# Substitutions in a nanobody against an antibiotic biosynthesis monooxygenase

The target was an antibiotic biosynthesis monooxygenase from Chloroflexota.

Target sequence: MKVAISHTKVKPDKRAEIDAAGKRVLEALERERPQGILYAVCPLPDGENFVTLLVTDDGVDNPLLALPEYRAFAENFKTWIAEPPTAEQLTAASSYRSF

Starting nanobody, numbered sequentially along the chain: QVQLQESGGGLVQPGGSLRLSCAASGYTFGFATINWVRQAPGEGREWVSGIIWDGGLTYYADSVKGRFTIARDNVKNTLYLLMDSLKSDDTAVYYCARQRGAGSFSLENMYWGQGTQVTVSS

Predicted structure:
Amino acid sequence: MKVAISHTKVKPDKRAEIDAAGKRVLEALERERPQGILYAVCPLPDGENFVTLLVTDDGVDNPLLALPEYRAFAENFKTWIAEPPTAEQLTAASSYRSF
Amino acid sequence: QVQLQESGGGLVQPGGSLRLSCAASGYTFGFATINWVRQAPGEGREWVSGIIWDGGLTYYADSVKGRFTIARDNVKNTLYLLMDSLKSDDTAVYYCARQRGAGSFSLENMYWGQGTQVTVSS
């Protein structure tokens, strides 16, 4: 199991655009229903920062890259960020999944 | 230990092109952010470009947008920077760098490569 977390600071005036693009990615995920992935996008209370969690089963490639909606998200991403994002792949010491 | 080794630097005339490479050992890039950062003579380090999510998201400093392309080869575990339309103010040592952890971005919190010199001069 691979666990990744990212931190992204965004331009405040882009928040509505970001939310709309994120909704389209979610709709694409609900349409394609890729297996072996958990994807969570978490806006922080400050309205300017997002924490994103991506968990994939071993041997699963990141299925987001295949979605046209995600590629559109990725194309706009560089206009939304206020600073370079960070991300790290983490090692789970323990995990539990009921869903 | 994580080791990052850059290569592909050199001397080039204005308008020219170069491709930099960064080979990693002891570390698989994976979902982590990997960056190119440069340091011109007598100046501080300047972030240039980054890539995340197995290559799915790329982003660039305004000074290099449209001229530089970041890419990675996941099979070879290698990061690239294709630099086109080079200008004299692109002269710098270019570093491959990975931020330690997933917090706010900081040049003070990086694993650095050794650097490769790029010189743009007529």

The structures and binding effects described here are model predictions, and experiments might show something different.

## The CDR loops along target residues 83 to 89

Trial 1 changed the binder from A to S at position 32, T to L at 33, I to V at 52 and S to W at 104. Predicted affinity declined sharply against the parent, meaning the best design so far. In CDR1, T33 had rested on target T86 and hydrogen bonded to the backbone of target A87, while the other three residues only grazed the target. Leucine lacks threonine's hydroxyl and tryptophan needs far more room than serine, but the variant could not be placed reliably, so the cause remained open.

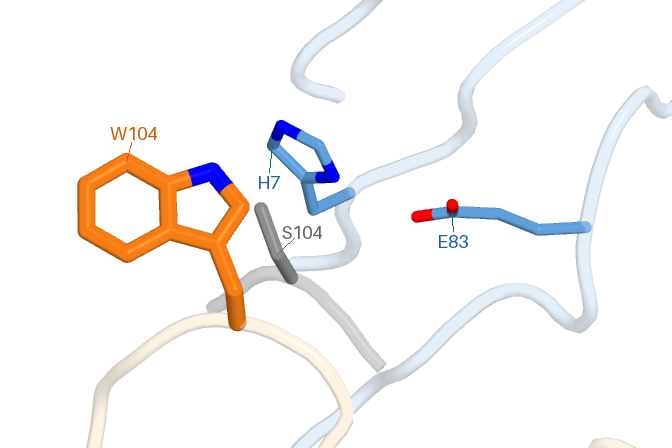
S to W at position 104, overlaid on the parent's pose near target H7 and E83, with the old side chain gray, the new one orange and target residues blue. Dashes in these pictures mark polar contacts in a single prediction; the discussion ignores those that don't recur across predictions.

Trial 2 combined F to V at position 31, A to S at 32, T to R at 58 and G to R at 103. Binding probably deteriorated, according to the model, which found no dependable arrangement for the complex. Binder F31 had lain against target K2, A4, L54 and T56, a surface that valine is too short to span. Binder T58 had sat beside target K78, where arginine could have met charge repulsion. Neither explanation was tested separately.

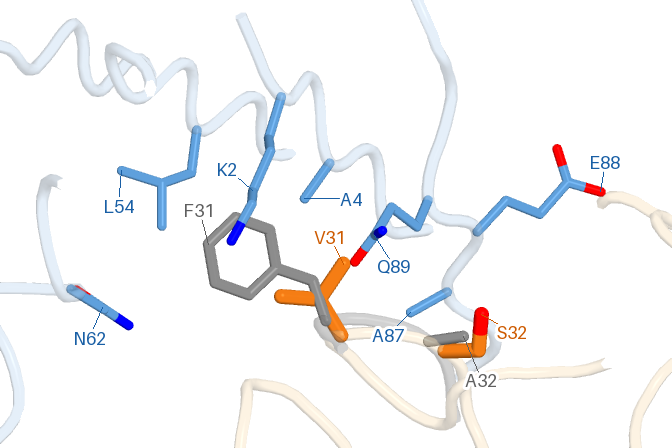
F to V at position 31 and A to S at 32, with target K2, A4, L54 and A87 to Q89.

Trial 3 made Y to F at position 27, F to L at 31, A to L at 32 and G to E at 103. In predicted binding, the advantage went to the parent. Binder L31 touched target A4 and Q89 but lost the rest of the phenylalanine's contacts, and the backbone-to-backbone hydrogen bond between binder T33 and target A87 disappeared. Binder E103 kept the backbone bond to target T86, and position 27 still made no lasting contact. Binder L32, I52 and D54 gained packing against target E88, P85 and L65, respectively, apparently too little to offset the losses.

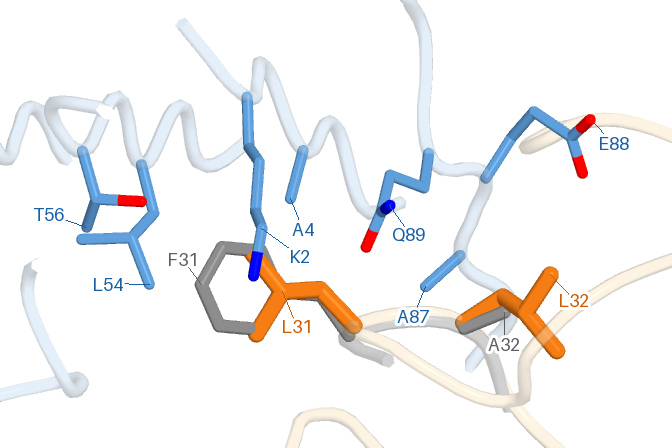
F to L at position 31 and A to L at 32, with target K2, A4, L54, T56 and A87 to Q89.

Trial 4 introduced A to R at position 32, I to P at 52, W to Y at 53 and G to R at 101. The variant was predicted to associate far less readily than the parent, and its position on the target was unresolved. In CDR2, W53 had covered target A4, S6 and L54. A smaller ring there, a proline constraining the neighboring backbone, or long arginines crowding the target strand around A87 could each have contributed.

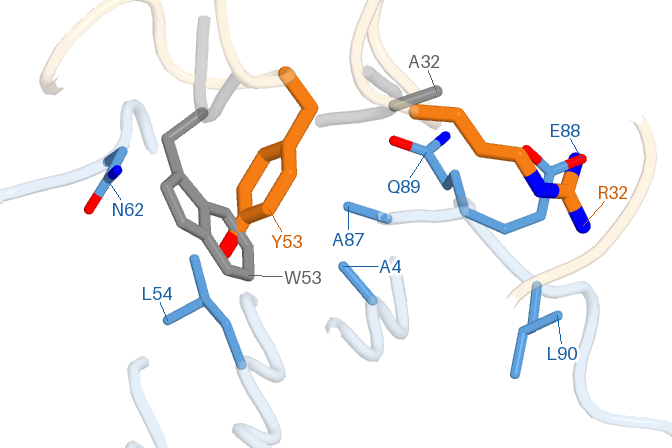
W to Y at position 53 and A to R at 32, overlaid on the parent's pose near target A4, L54, N62 and A87 to L90.

Trial 5 changed Y to N at position 27, I to V at 52, R to A at 98 and Q to S at 99. Computed affinity decreased greatly, leaving no trustworthy structure to inspect. In the parent's CDR3, R98 had formed a salt bridge with target E88, and Q99 had leaned on target T86. Alanine cannot pair with a charge and serine has little reach, so these substitutions were plausible causes, although neither was isolated.

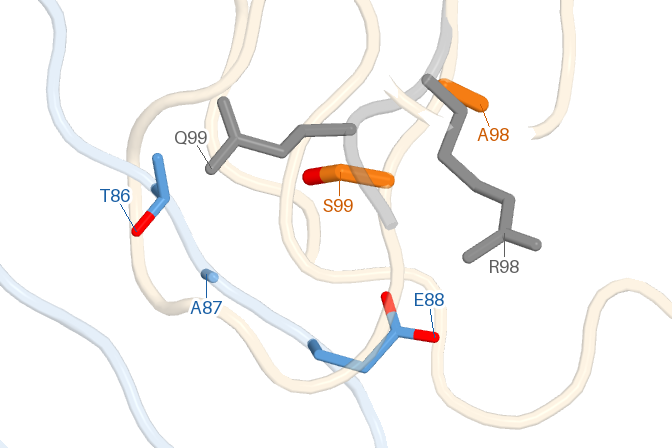
Q to S at position 99 and R to A at 98, overlaid on the parent's pose near target T86, A87 and E88.

Trial 6 gave the binder A to Y at position 32, Y to E at 59, A to V at 102 and F to Q at 105. With these, it was expected to bind much worse. Binder Y59 had nestled against target F77, I81 and P85, binder F105 against target P84 and T86, and binder A102 against target I5 and A87. The new contacts could not be established, but replacing aromatic rings with polar side chains probably suited this largely nonpolar surface poorly.

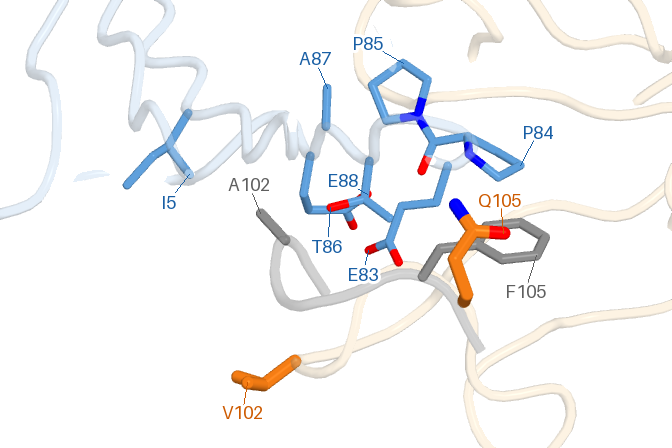
A to V at position 102 and F to Q at 105, overlaid on the parent's pose near target I5 and E83 to E88.

Trial 7 combined F to V at position 31, A to S at 32, I to M at 34 and N to R at 109. Modelled affinity declined steeply, and no convincing complex emerged. Shortening binder F31 may again have cost packing around target A4 and L54. Binder I34 and N109 had made no stable target contact, so the contacts could not explain any part they played. The starting design remained the parent.

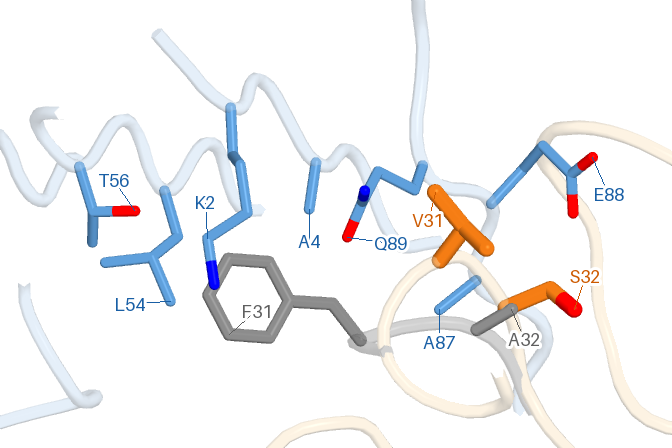
F to V at position 31 and A to S at 32, overlaid on the parent's pose near target K2, A4, L54, T56 and A87 to Q89.

## Around target P84, P85 and the neighboring helix

Trial 8 changed only T to Y at position 33. Predicted binding persisted about unchanged, and the substitution was not kept. Binder Y33 gave up the threonine's hydrogen bonding to target A87 but spread across target P85, T86 and A87. Broader packing seemed to compensate for the lost polar interactions.

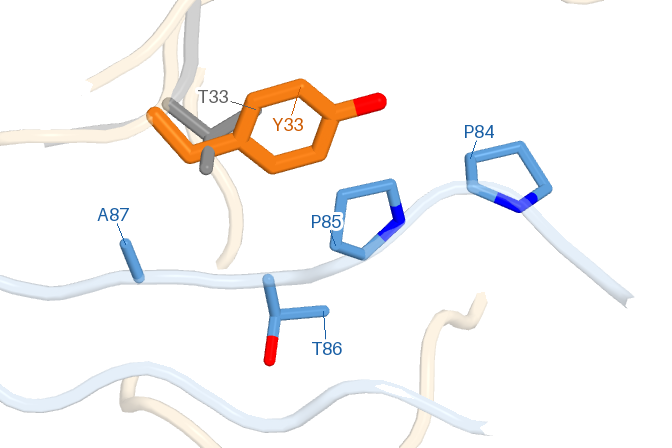
T to Y at position 33, with target P84, P85, T86 and A87.

Trial 9 made I to T at position 52. The computed binding comparison favored the parent. Binder I52 had only brushed target A87, and the threonine made no persistent contact. Meanwhile, binder T33 lost its packing on target T86 and its backbone-to-backbone bond with target A87. This suggested that a hydrophobic residue with little contact of its own can help hold a neighboring loop in place.

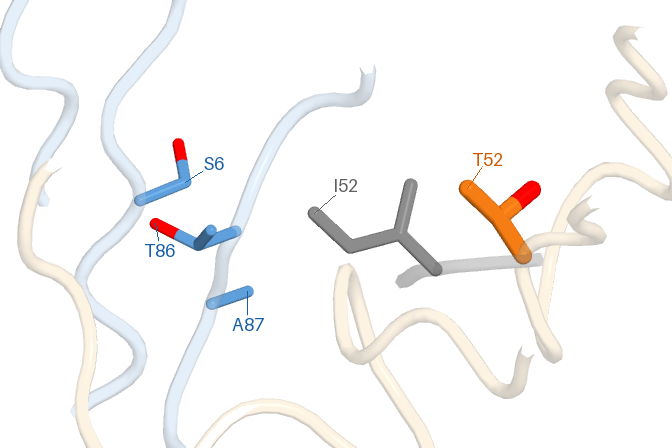
I to T at position 52, with target S6, T86 and A87.

Trial 10 changed F to M at position 105 in CDR3. The variant was modelled as associating less readily than the parent. Methionine met the same target residues, P84 and T86, so contacts alone did not explain the decline. A flat, rigid aromatic ring may fit against proline better than a flexible chain does.

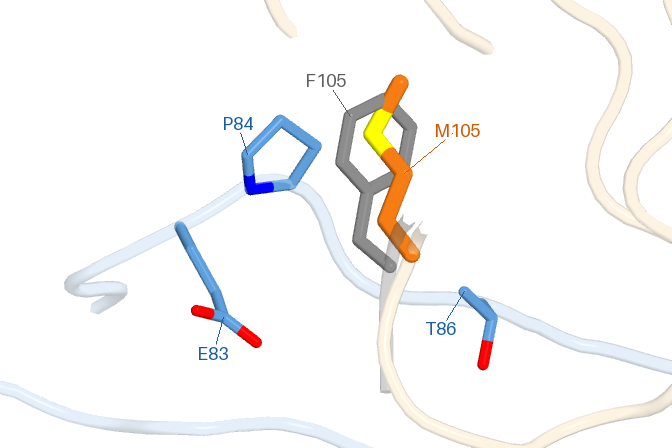
F to M at position 105, with target E83, P84 and T86.

Trial 11 changed Y to F at position 59 in CDR2. Predicted affinity increased, and the variant became the parent. Binder F59 retained the contacts with target F77, I81 and P85, and both it and binder L57 now packed against target K78. The substitution removed only a hydroxyl, which probably let the ring settle more comfortably into this hydrophobic patch.

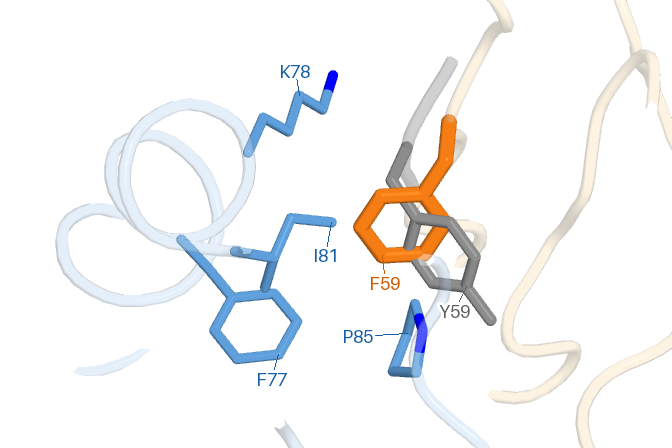
Y to F at position 59, with target F77, K78, I81 and P85.

Trial 12 gave the binder F to N at position 105. It was then expected to bind far worse, and it could not be positioned with confidence. In the parent, F105 had covered target E83, P84 and T86. Small, polar asparagine caused a larger predicted loss than methionine had, consistent with a need for a broad nonpolar surface here.

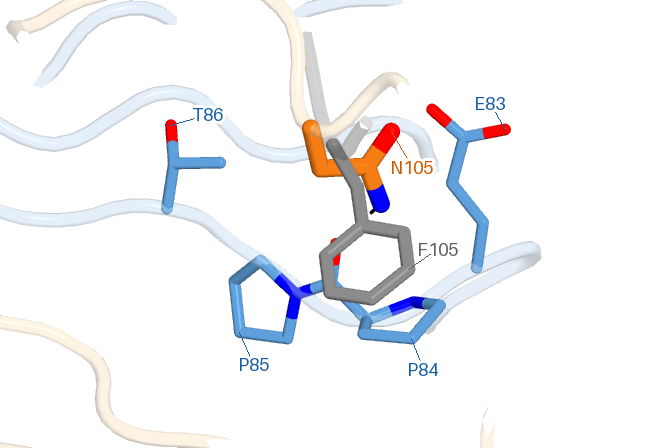
F to N at position 105, with target E83 to T86.

Trial 13 combined T to Q at position 58, F to I at 59, Q to K at 99 and F to L at 105. Computed affinity fell substantially, with no reliable bound structure. The substitutions removed the binder's rings facing target F77 and P84, put a charge beside target T86 and lengthened the side chain near target K78. Branched aliphatic residues may have been poor stand-ins for the rings, though the blame could not be divided.

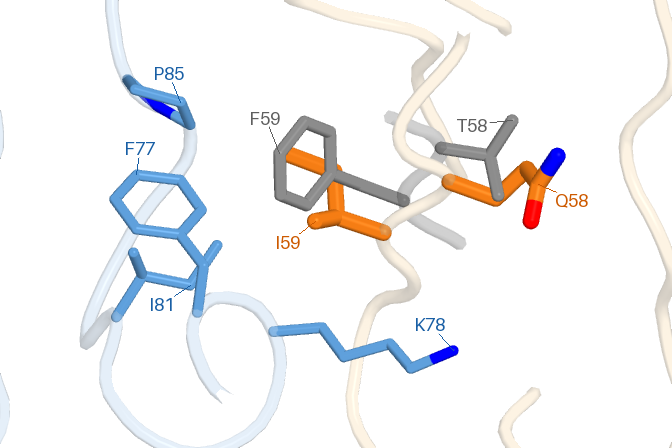
F to I at position 59 and T to Q at 58, with target F77, K78, I81 and P85.

## Across the target's strands and helix face

Trial 14 made G to Q at position 103. In the model, binding stayed about the same, so the parent was retained. Binder Q103 preserved the backbone hydrogen bond to target T86, while binder A102 lost its own. Binder Y27 gained a hydrogen bond to the backbone of target Q89, and binder A32 and T33 gained packing on target E88 and P85, respectively. Position 103 appeared to have room for a long side chain.

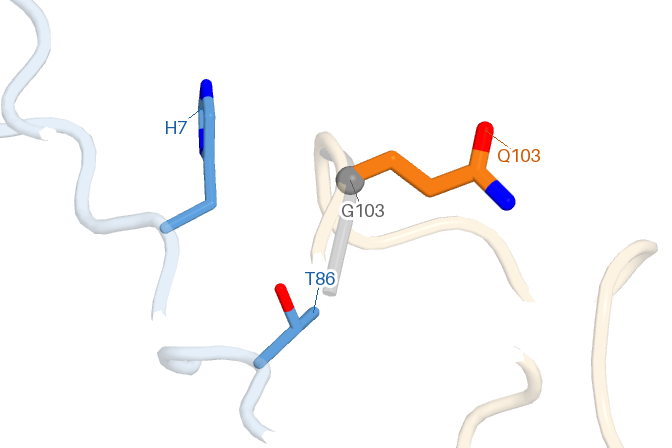
G to Q at position 103, with target H7 and T86.

Trial 15 introduced A to S at position 32, T to V at 33, G to L at 55 and T to D at 58. The advantage in predicted binding went to the variant, and all four substitutions were carried forward. Binder D58 formed a salt bridge with target K78, which threonine had only skimmed. Binder L55 made a backbone hydrogen bond to target Y70, whereas glycine had lightly touched target L65, and binder I52 gained packing on target P85.

In CDR1, V33 stayed against target T86 and A87 without threonine's hydrogen bonds, and S32 remained marginal. The new CDR2 interactions offered a likely explanation, though none was isolated. An acid also complemented target K78 in a way the arginine of trial 2 could not.

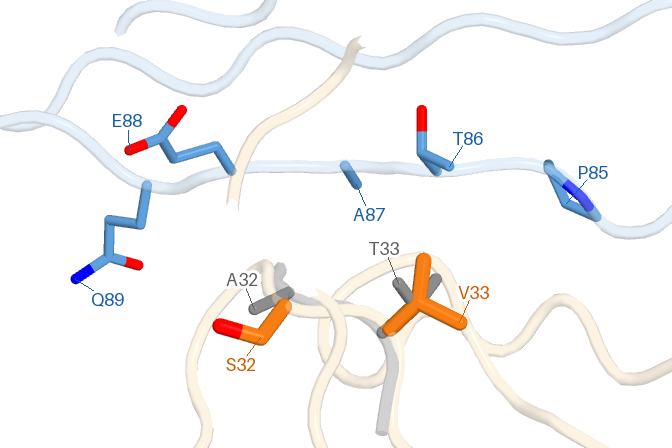
T to V at position 33 and A to S at 32, with target P85 to Q89.

Trial 16 changed F to D at position 29, F to V at 31, G to R at 103 and L to M at 107. The variant was predicted to associate more readily than the parent and replaced it. Binder V31 gave up packing on target A4 and L54 and the backbone bond to target Q89, which both it and the previously uninvolved position 29 now just grazed. However, binder D54 reached target A4, and binder S32 settled against target A87 and E88.

In CDR3, R103 traded a backbone bond to target T86 for packing on target H7, and position 107 stayed out of contact. Binder Q99 and A102 lost their packing on target T86 and A87, respectively. No single substitution could be credited. Binder V31, S32 and R103 had all appeared in trial 2, which suggested that their value depended on the surrounding residues, perhaps including position 58.

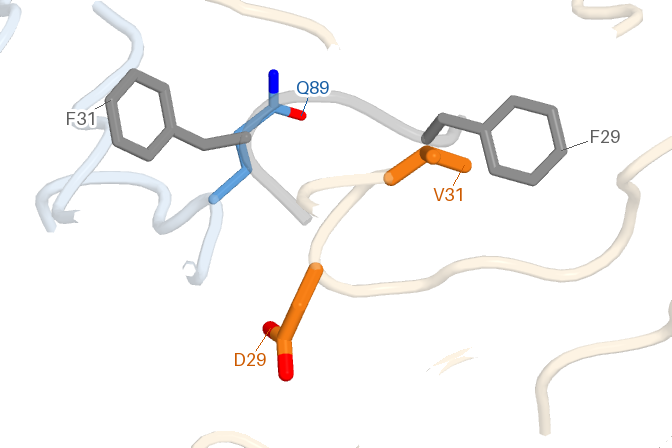
F to V at position 31 and F to D at 29 near target Q89, with the previous binder overlaid on the new pose.

Trial 17 made D to F at position 29, V to I at 31, F to Y at 59 and F to P at 105. Modelled affinity decreased, and the parent stayed. Binder Y59 lost contact with target F77, binder L55 with target T52, and binder L57 with target Y70. Binder F29 had no lasting contact and I31 only brushed target Q89, while binder P105 added target E83 and T86 to the existing contact with P84. The looser CDR2 packing agreed with trial 11's preference for phenylalanine, although the other substitutions may also have mattered.

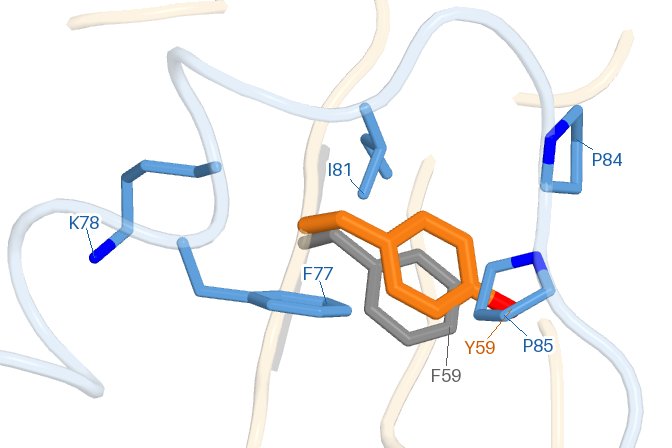
F to Y at position 59, with target F77, K78, I81, P84 and P85.

## The whole interface

The best design came from trial 16: QVQLQESGGGLVQPGGSLRLSCAASGYTDGVSVINWVRQAPGEGREWVSGIIWDLGLDFYADSVKGRFTIARDNVKNTLYLLMDSLKSDDTAVYYCARQRGARSFSMENMYWGQGTQVTVSS

It carried F59 from trial 11, then S32, V33, L55 and D58 from trial 15, and D29, V31, R103 and M107 from trial 16. It was predicted to bind far better than the starting nanobody, with moderate confidence in the modelled interface.

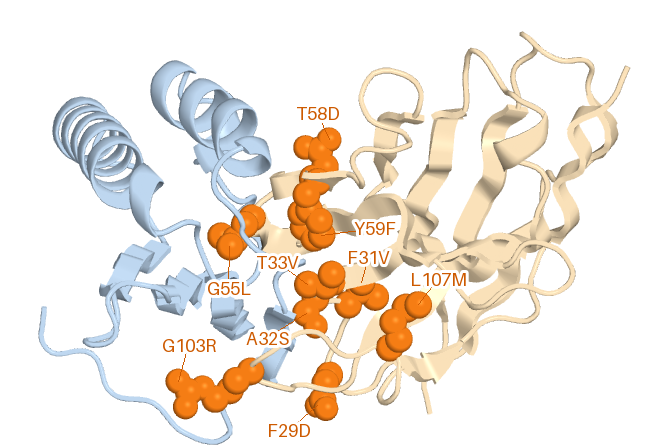
The final complex, with the target pale blue, the binder pale orange and side chains that differ from the start as orange spheres.

The predictions favored a hydrophobic CDR2 face with acidic residues alongside it. The clearest single gain was phenylalanine at binder position 59, against target F77, I81, P84 and P85. Binder L57 covered target Y70, F73, A74 and F77, binder L55 met target T52 and L54, and binder I52 met target P85. Binder D58 paired with target K78, and binder D54 hydrogen bonded to target N62 and Q89. The binder's framework added W47 against target P84 and Y60 against target K78.

Along target residues 84 to 88, the predictions favored an aromatic ring at binder position 105, compact S32 and V33 in CDR1, and a backbone hydrogen bond from binder A102 to target T86. Binder position 33 also tolerated tyrosine, and position 103 accepted a long side chain near target H7. Apart from F59, the retained substitutions were supported only in groups.

The predictions argued against methionine or asparagine at binder position 105, threonine at 52 and the tyrosine hydroxyl at 59. More tentatively, they discouraged placing a positive charge beside target K78, shortening binder R98 and Q99, or shrinking binder F31 without compensating contacts elsewhere.